# Nanobody changes against an Erysipelotrichales acyl carrier protein

The starting design was a 113-residue nanobody modelled against an acyl carrier protein from Erysipelotrichales. It sat on a helical face of the target, with CDR2 covering a hydrophobic patch and basic side chains meeting the surrounding acids. All structures and outcomes here were computed by a model that predicts and rates interfaces, and none was measured.

Target sequence: MEYFDRIKEVLNDKLHGKELTLDSSFRDLGIDSLDLVDLVFELEEEIGVEFEDEELMSITTVKDLLTLIDKKTA

Starting nanobody: DVQLQASGGGSVQAGGSLRLSCVASQNIFRKYRVGWYRQVPGSQRERVALIFRALTAYAGSVEGRFTISRDNAKNSIYLQMNNLKPEDSAVYYCRAIRGSDYWGQGTQVTVSS

Here is the predicted structure of the unmutated complex.
Amino acid sequence: MEYFDRIKEVLNDKLHGKELTLDSSFRDLGIDSLDLVDLVFELEEEIGVEFEDEELMSITTVKDLLTLIDKKTA
Amino acid sequence: DVQLQASGGGSVQAGGSLRLSCVASQNIFRKYRVGWYRQVPGSQRERVALIFRALTAYAGSVEGRFTISRDNAKNSIYLQMNNLKPEDSAVYYCRAIRGSDYWGQGTQVTVSS
Repeated sequence: MEYFDRIKEVLNDKLHGKELTLDSSFRDLGIDSLDLVDLVFELEEEIGVEFEDEELMSITTVKDLLTLIDKKTA
Repeated sequence: DVQLQASGGGSVQAGGSLRLSCVASQNIFRKYRVGWYRQVPGSQRERVALIFRALTAYAGSVEGRFTISRDNAKNSIYLQMNNLKPEDSAVYYCRAIRGSDYWGQGTQVTVSS
């Protein structure tokens, strides 16, 4: 949950008033692939984790990203 | 201290292709967020293509036409630009970020109709 707020904060300028939910896909939020790469990079630096390449390729929704973070921080 | 050297720009007619190269002075491209940006006079630099480990990403205006790639053995990244349009005319810059922010010198791309 705490990282949900971080994702919302990082994406704030790009949401344009849309609501962020766990089931939100980044595409539907208007988050293009450039923004997603920037988000992932910022999270890795802040949390101090490295996601595997295969994991990064599977991210579609906010829940997908949070699941990966939980896996790396458990 | 890292230095980035961009090259491969030039003039081409619409529909043509160009390949940009960026060589780093050190083996950094695996761990850094790296990519290509472009700037038209009077505008801010805009992201064109990024590569970060297995992720590649493109601006919507170039997706399907441009391909970013990396050759870690040559400390290089490339931008293959196909089906060029006059709107692609700009100065193109390579950039690498990890704590520090490094920019290459610009290389001019001019696409004539």

Numbering runs sequentially along each chain rather than by an antibody scheme, and residues are the nanobody's unless marked as the target's. L50, F52, L55 and A57 covered target L34, V37, F41 and L56. K31, R33 and R53 formed salt bridges to target E50, D38 and E44 respectively, and framework R47 paired with target D35 and D38. Each variant was compared with the template, the best design up to that point, beginning with this one.

## L55S and I97Q

L55 in CDR2 lay against target V37 and L56, while I97 in CDR3 grazed target F41. Making both polar lowered predicted affinity. The model could not place the variant reliably, perhaps because serine left the hydrophobic patch uncovered.

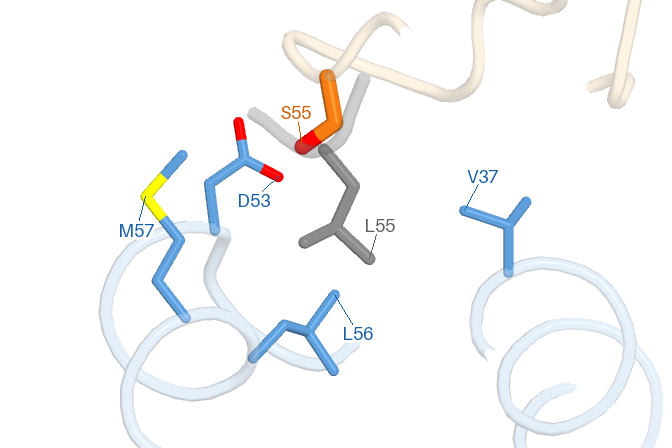
L55S near target V37 and L56, with the old side chain gray, the new one orange and target residues blue. The close-ups each come from a single predicted structure, whose polar contacts are dashed; a bond that most other predictions lack is treated as absent in the text.

## L50F and F52W

Two CDR2 side chains were enlarged: L50, which touched target L34 and V37, and F52, which touched target F41 and E44. The variant was predicted to bind worse. Its placement was uncertain, and the larger rings may have crowded the target helix.

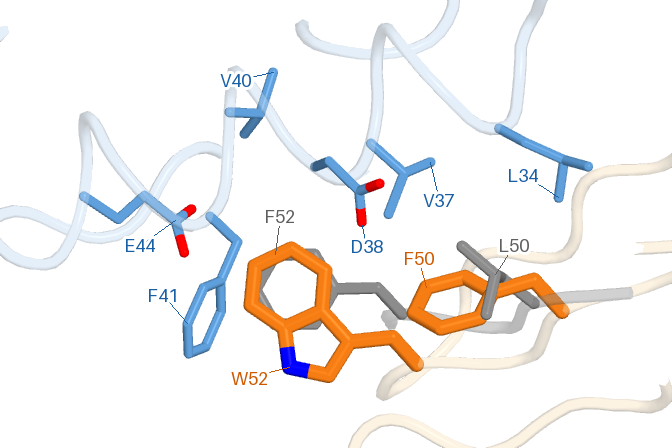
L50F and F52W beside target L34, V37, F41 and E44.

## L50K and L55Y

These changes replaced both leucines flanking target V37. The pair came out behind in the prediction, with no dependable binding mode. Burying a charge at 50 or fitting a rigid ring at 55 could each have been costly.

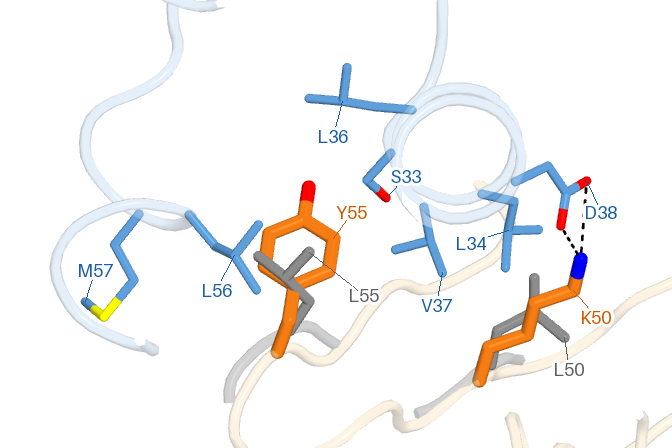
L50K and L55Y around target L34, V37 and L56.

## T56I and A57G

In CDR2, T56 had no stable contact, and A57 rested on target S33, L34 and V37. Predicted affinity was higher, and the variant became the template.

I56 and G57 only brushed the target, but their neighbors gained packing: R33 on target V37, F52 on target V40 and R53 on target L56. Removing the alanine methyl may have let the loop settle closer, although isoleucine could also have contributed.

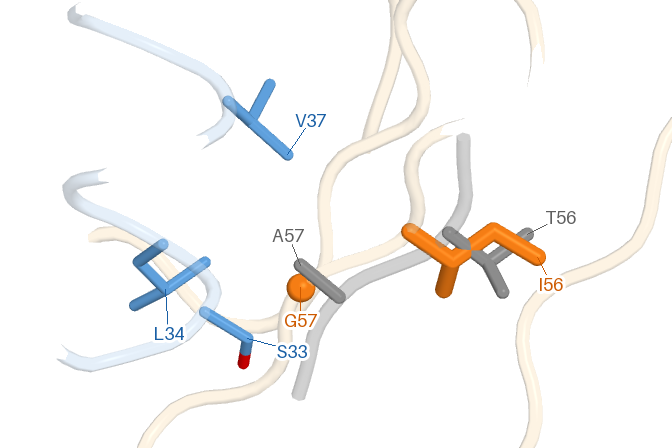
T56I and A57G next to target S33, L34 and V37.

## K31N and G57A

K31 in CDR1 was now just within reach of target E50, and G57 skimmed target S33, L34 and V37. Asparagine and the restored alanine were together expected to reduce affinity.

N31 grazed target F41, and R30 and R53 paired with target E50. A57 pressed on target S33 and L34, while the backbone hydrogen bonds from A54 to target D53 and from Y58 to target S33 disappeared. The methyl plausibly propped the loop away.

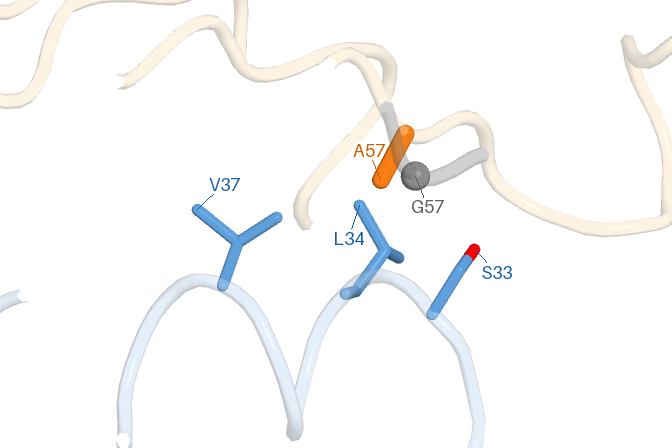
G57A beside target S33, L34 and V37.

## L50N and Y58W

L50 covered target L34 and V37, and Y58 bonded to target S33 through its backbone. With both replaced, predicted affinity was essentially unchanged, so the template stayed.

N50 kept the packing and added hydrogen bonds to target D38 and the target L34 backbone, which may have offset the cost of burying an amide. W58 retained the backbone bond.

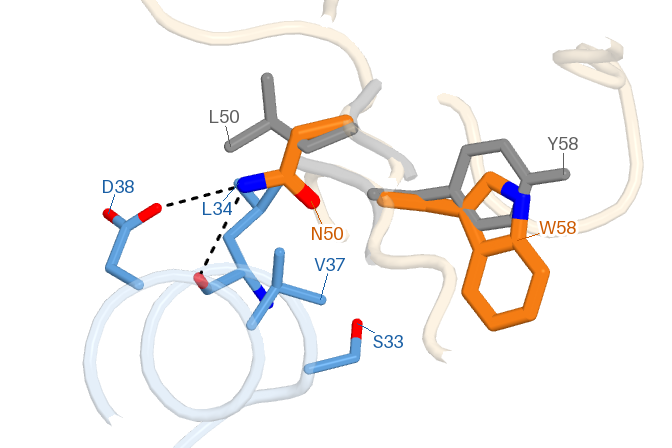
L50N and Y58W near target S33, L34, V37 and D38.

## F52Q and I56W

F52 lay across target V40, F41 and E44, whereas I56 lightly touched target S33 and V37. The variant was predicted to bind far worse and had no reliable pose. Glutamine was probably a poor partner for target F41, though the bulky tryptophan may have shared the blame.

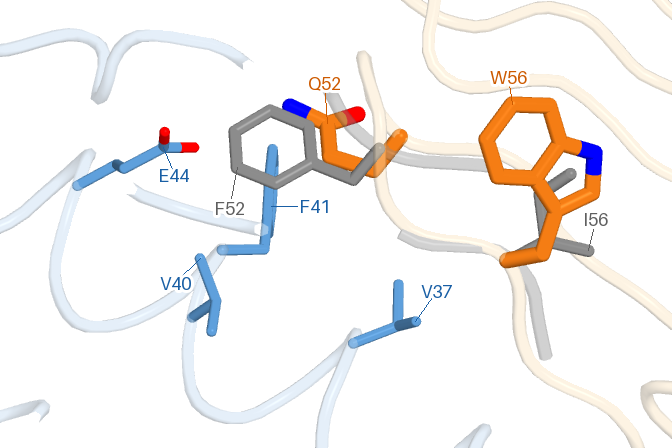
F52Q and I56W with target V37, V40, F41 and E44.

## R53W and A54V

R53 paired with target E44, bonded to the target F51 backbone and lay on target L56. A54 touched target D53 and M57. The variant underperformed in silico.

W53 packed on target E50, D53 and L56, but only a hydrogen bond to target E44 replaced the salt bridge. V54 kept the packing without alanine's backbone bond, and L55 lost target V37, suggesting that the added bulk shifted the loop.

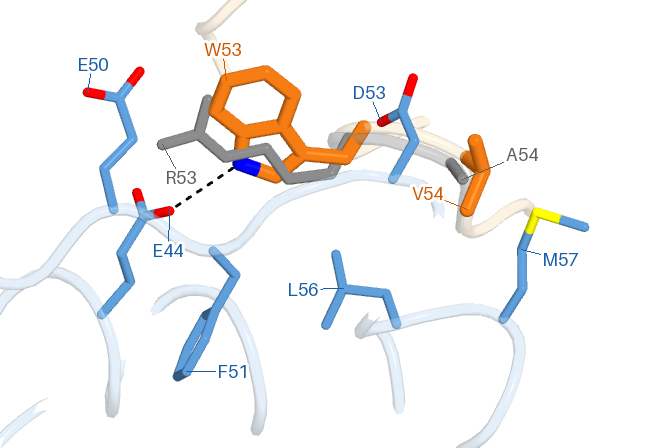
R53W and A54V among target E44, E50, D53, L56 and M57.

## F52L and I97R

F52 and I97 both rested on target F41, with F52 also reaching target V40 and E44. Predicted affinity was much higher, making this the new template.

L52 held target V40 and F41, R97 still packed on target F41, and R53 gained packing on target E50, although A54 lost its backbone bond. Leucine may have fitted more easily, and arginine added positive charge near an acidic surface. The contacts alone did not explain so large a gain.

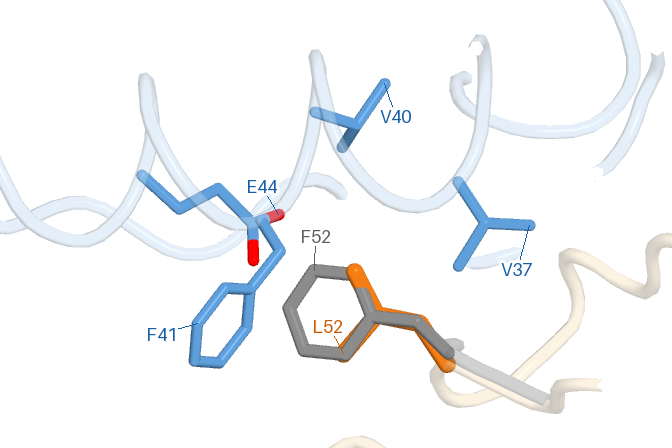
F52L against target V37, V40, F41 and E44.

## L55K and Y58I

L55 now nestled among target L36, V37 and V40, while Y58 kept its backbone bond to target S33. These changes were expected to reduce affinity.

K55 touched target L36, V37 and L56 and bonded to the last one's backbone, but missed target V40. I58 preserved the backbone bond. A charge probably suited this nonpolar site less than leucine did.

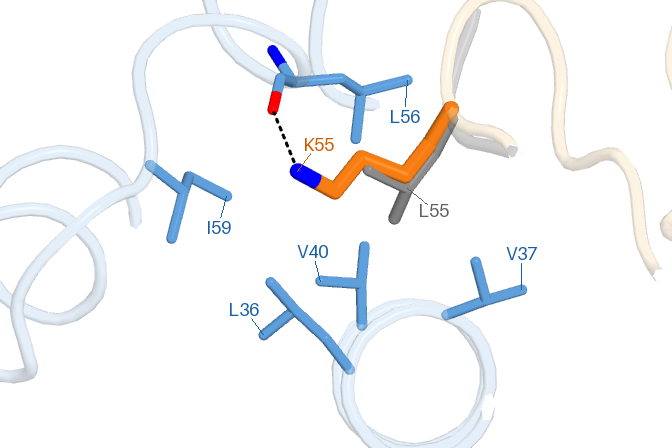
L55K among target L36, V37, V40 and L56.

## L50I and R53W

L50 sat on target L34 and V37, and R53 reached target E44, E50, F51 and L56. The variant came out far behind in the prediction and could not be docked with confidence. Branching near the backbone at 50 may have compounded the problem of a bulky ring at 53.

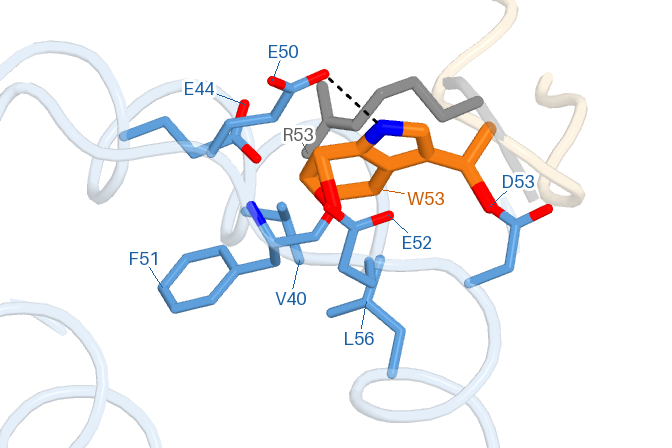
R53W near target E44, E50, F51 and L56.

## R33K and R53G

R33 in CDR1 lay over target V37 and F41 and paired with target D38, while R53 paired with target E44. The variant drew about level in the prediction and was not kept.

K33 reproduced the arginine's contacts. G53 had almost none, but R98 formed salt bridges to target E44 and E45, and A54 regained its backbone bond. These gains apparently compensated for the missing side chain.

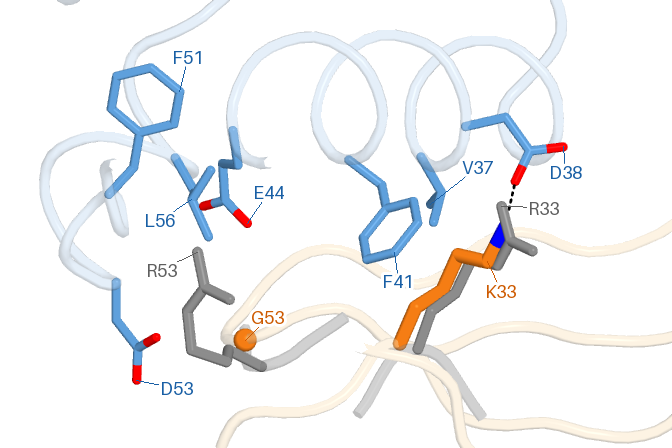
R33K and R53G with target D38, F41, E44 and L56.

## L52S and R97Y

Both old residues touched target F41, and L52 also covered target V40. Predicted affinity fell sharply.

Y97 stayed on target F41, but S52 made only glancing contacts. K31 lost its salt bridge to target E50, and R33 left target V37. Less hydrophobic cover and less positive charge probably both mattered.

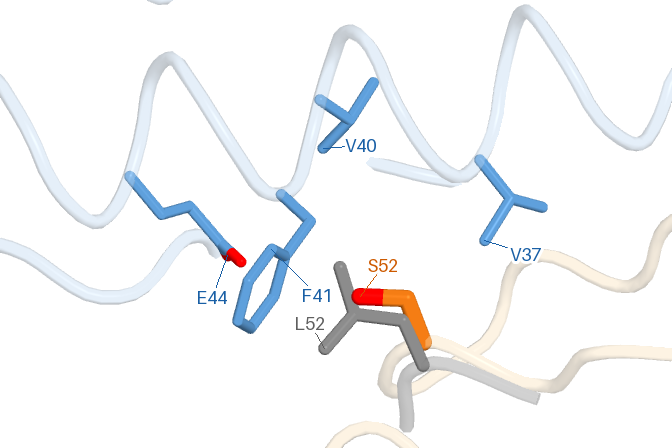
L52S facing target V37, V40, F41 and E44.

## R33K and V34G

R33 still contacted target V37, D38 and F41, while its neighbor V34 had no lasting contact. This variant outperformed the template in silico and replaced it.

K33 made the same contacts as arginine, and G34 stayed off the target, so the contacts did not explain the gain. Glycine may have acted indirectly, through the nanobody's own conformation.

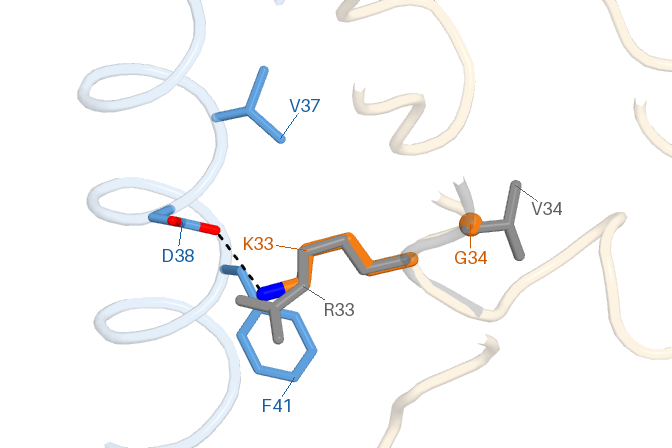
R33K and V34G near target V37, D38 and F41.

## L50T and L52Y

L50 covered target L34 and V37, and L52 leaned on target F41. The variant was predicted to bind much worse.

Y52 touched target F41 and hydrogen-bonded to target E44, but T50 and K33 both lost target V37. L55 lost target L36, and R98 lost a salt bridge to target E50. One new hydrogen bond seemingly could not repay the looser fit.

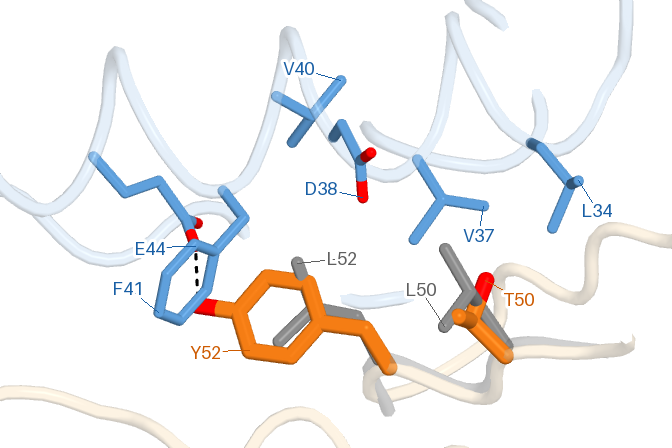
L50T and L52Y beside target L34, V37, F41 and E44.

## L55F and G57D

L55 filled the space between target L36, V37, V40 and L56, and G57 passed close to target S33, L34 and V37. The changes were expected to reduce affinity greatly, and no trustworthy pose emerged. Both added bulk, and aspartate brought negative charge toward an acidic target.

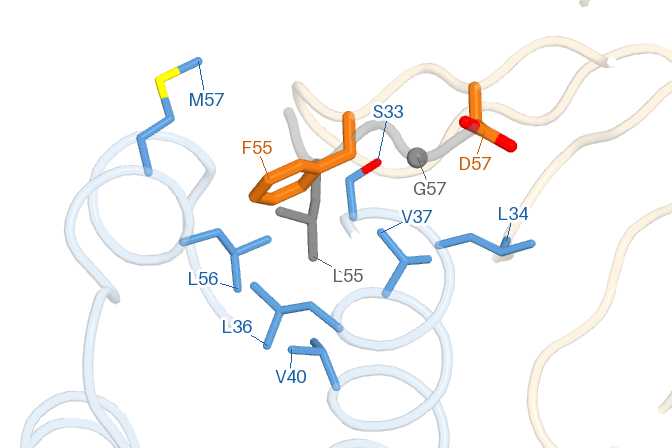
L55F and G57D around target S33, L34, V37 and L56.

## L55A and I56W

This variant shrank L55 in its hydrophobic site and enlarged I56, which skirted target S33 and V37. Its predicted affinity was lower.

A55 only grazed target V37 and L56, W56 added no contacts, and A54 lost target M57. The missing leucine packing was the likeliest cause.

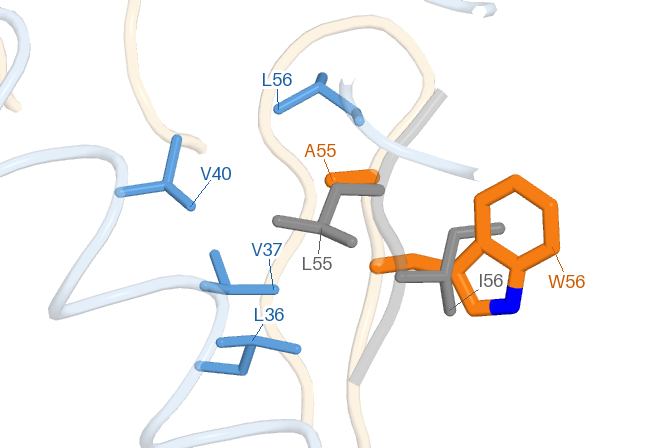
L55A and I56W near target L36, V37, V40 and L56.

## L55N and G57R

Asparagine replaced L55 amid target L36, V37, V40 and L56, and arginine replaced G57 beside target S33 and L34. The variant badly underperformed in silico, with no convincing placement. As arginine and aspartate both fared poorly at 57, space may have mattered more than charge, though each came with the loss of L55.

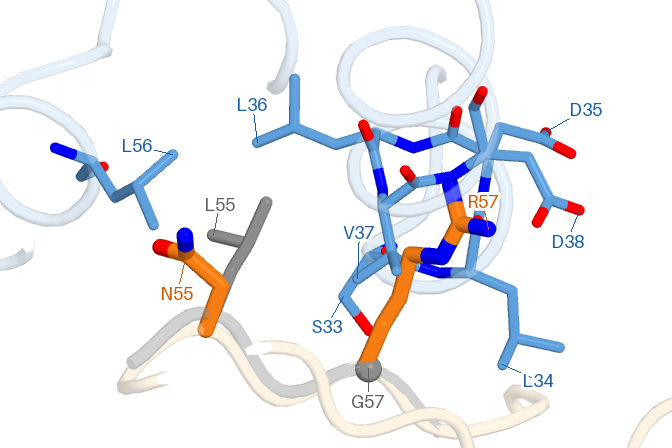
L55N and G57R overlaid on the template's pose, near target S33, L34, V37 and L56.

## R53Y and Y58N

R53 now paired with both target E44 and E50, and Y58 bonded to target S33. The variant came out behind in the prediction.

Y53 hydrogen-bonded to target E44 and packed on target F51, D53 and L56, but both salt bridges were gone. N58 kept the backbone bond. A neutral ring probably suited this acidic edge less than arginine did.

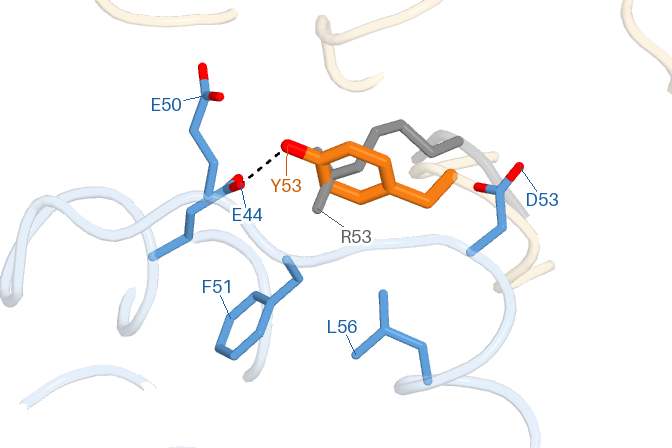
R53Y among target E44, E50, F51, D53 and L56.

## The resulting design and the target's preferences

The best design carried R33K, V34G, F52L, T56I, A57G and I97R. It was predicted to bind far better than the start, with a confidently modelled interface.

Final nanobody: DVQLQASGGGSVQAGGSLRLSCVASQNIFRKYKGGWYRQVPGSQRERVALILRALIGYAGSVEGRFTISRDNAKNSIYLQMNNLKPEDSAVYYCRARRGSDYWGQGTQVTVSS

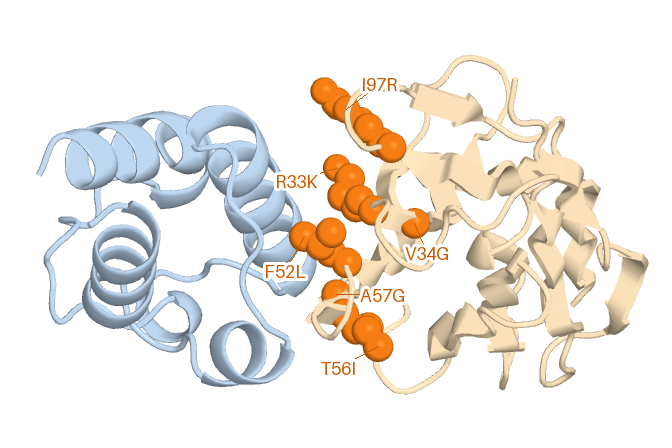
The whole final complex, with the target pale blue, the nanobody pale orange and changed side chains as orange spheres.

The predictions favored a compact hydrophobic center ringed by positive charge, although paired changes left individual contributions uncertain. Leucines at 50, 52 and 55 covered target L34, L36, V37, V40, F41 and L56. Every variant that replaced L55 fell behind, whereas position 50 tolerated asparagine, which found hydrogen-bond partners. Glycine was preferred at 57, where the loop ran close to the target.

Around that center, the models favored basic residues: K33 and R47 for target D38, R47 also for target D35, R53 for target E44, and K31, R53 and R98 for target E50. R97 lay on target F41. Position 53 could shrink to glycine when R98 took over the pairing with target E44.

The predictions argued against aromatic rings at 50, 52, 53 and 55, polar residues at 52 and 55, branching near the backbone at 50, and added bulk at 57.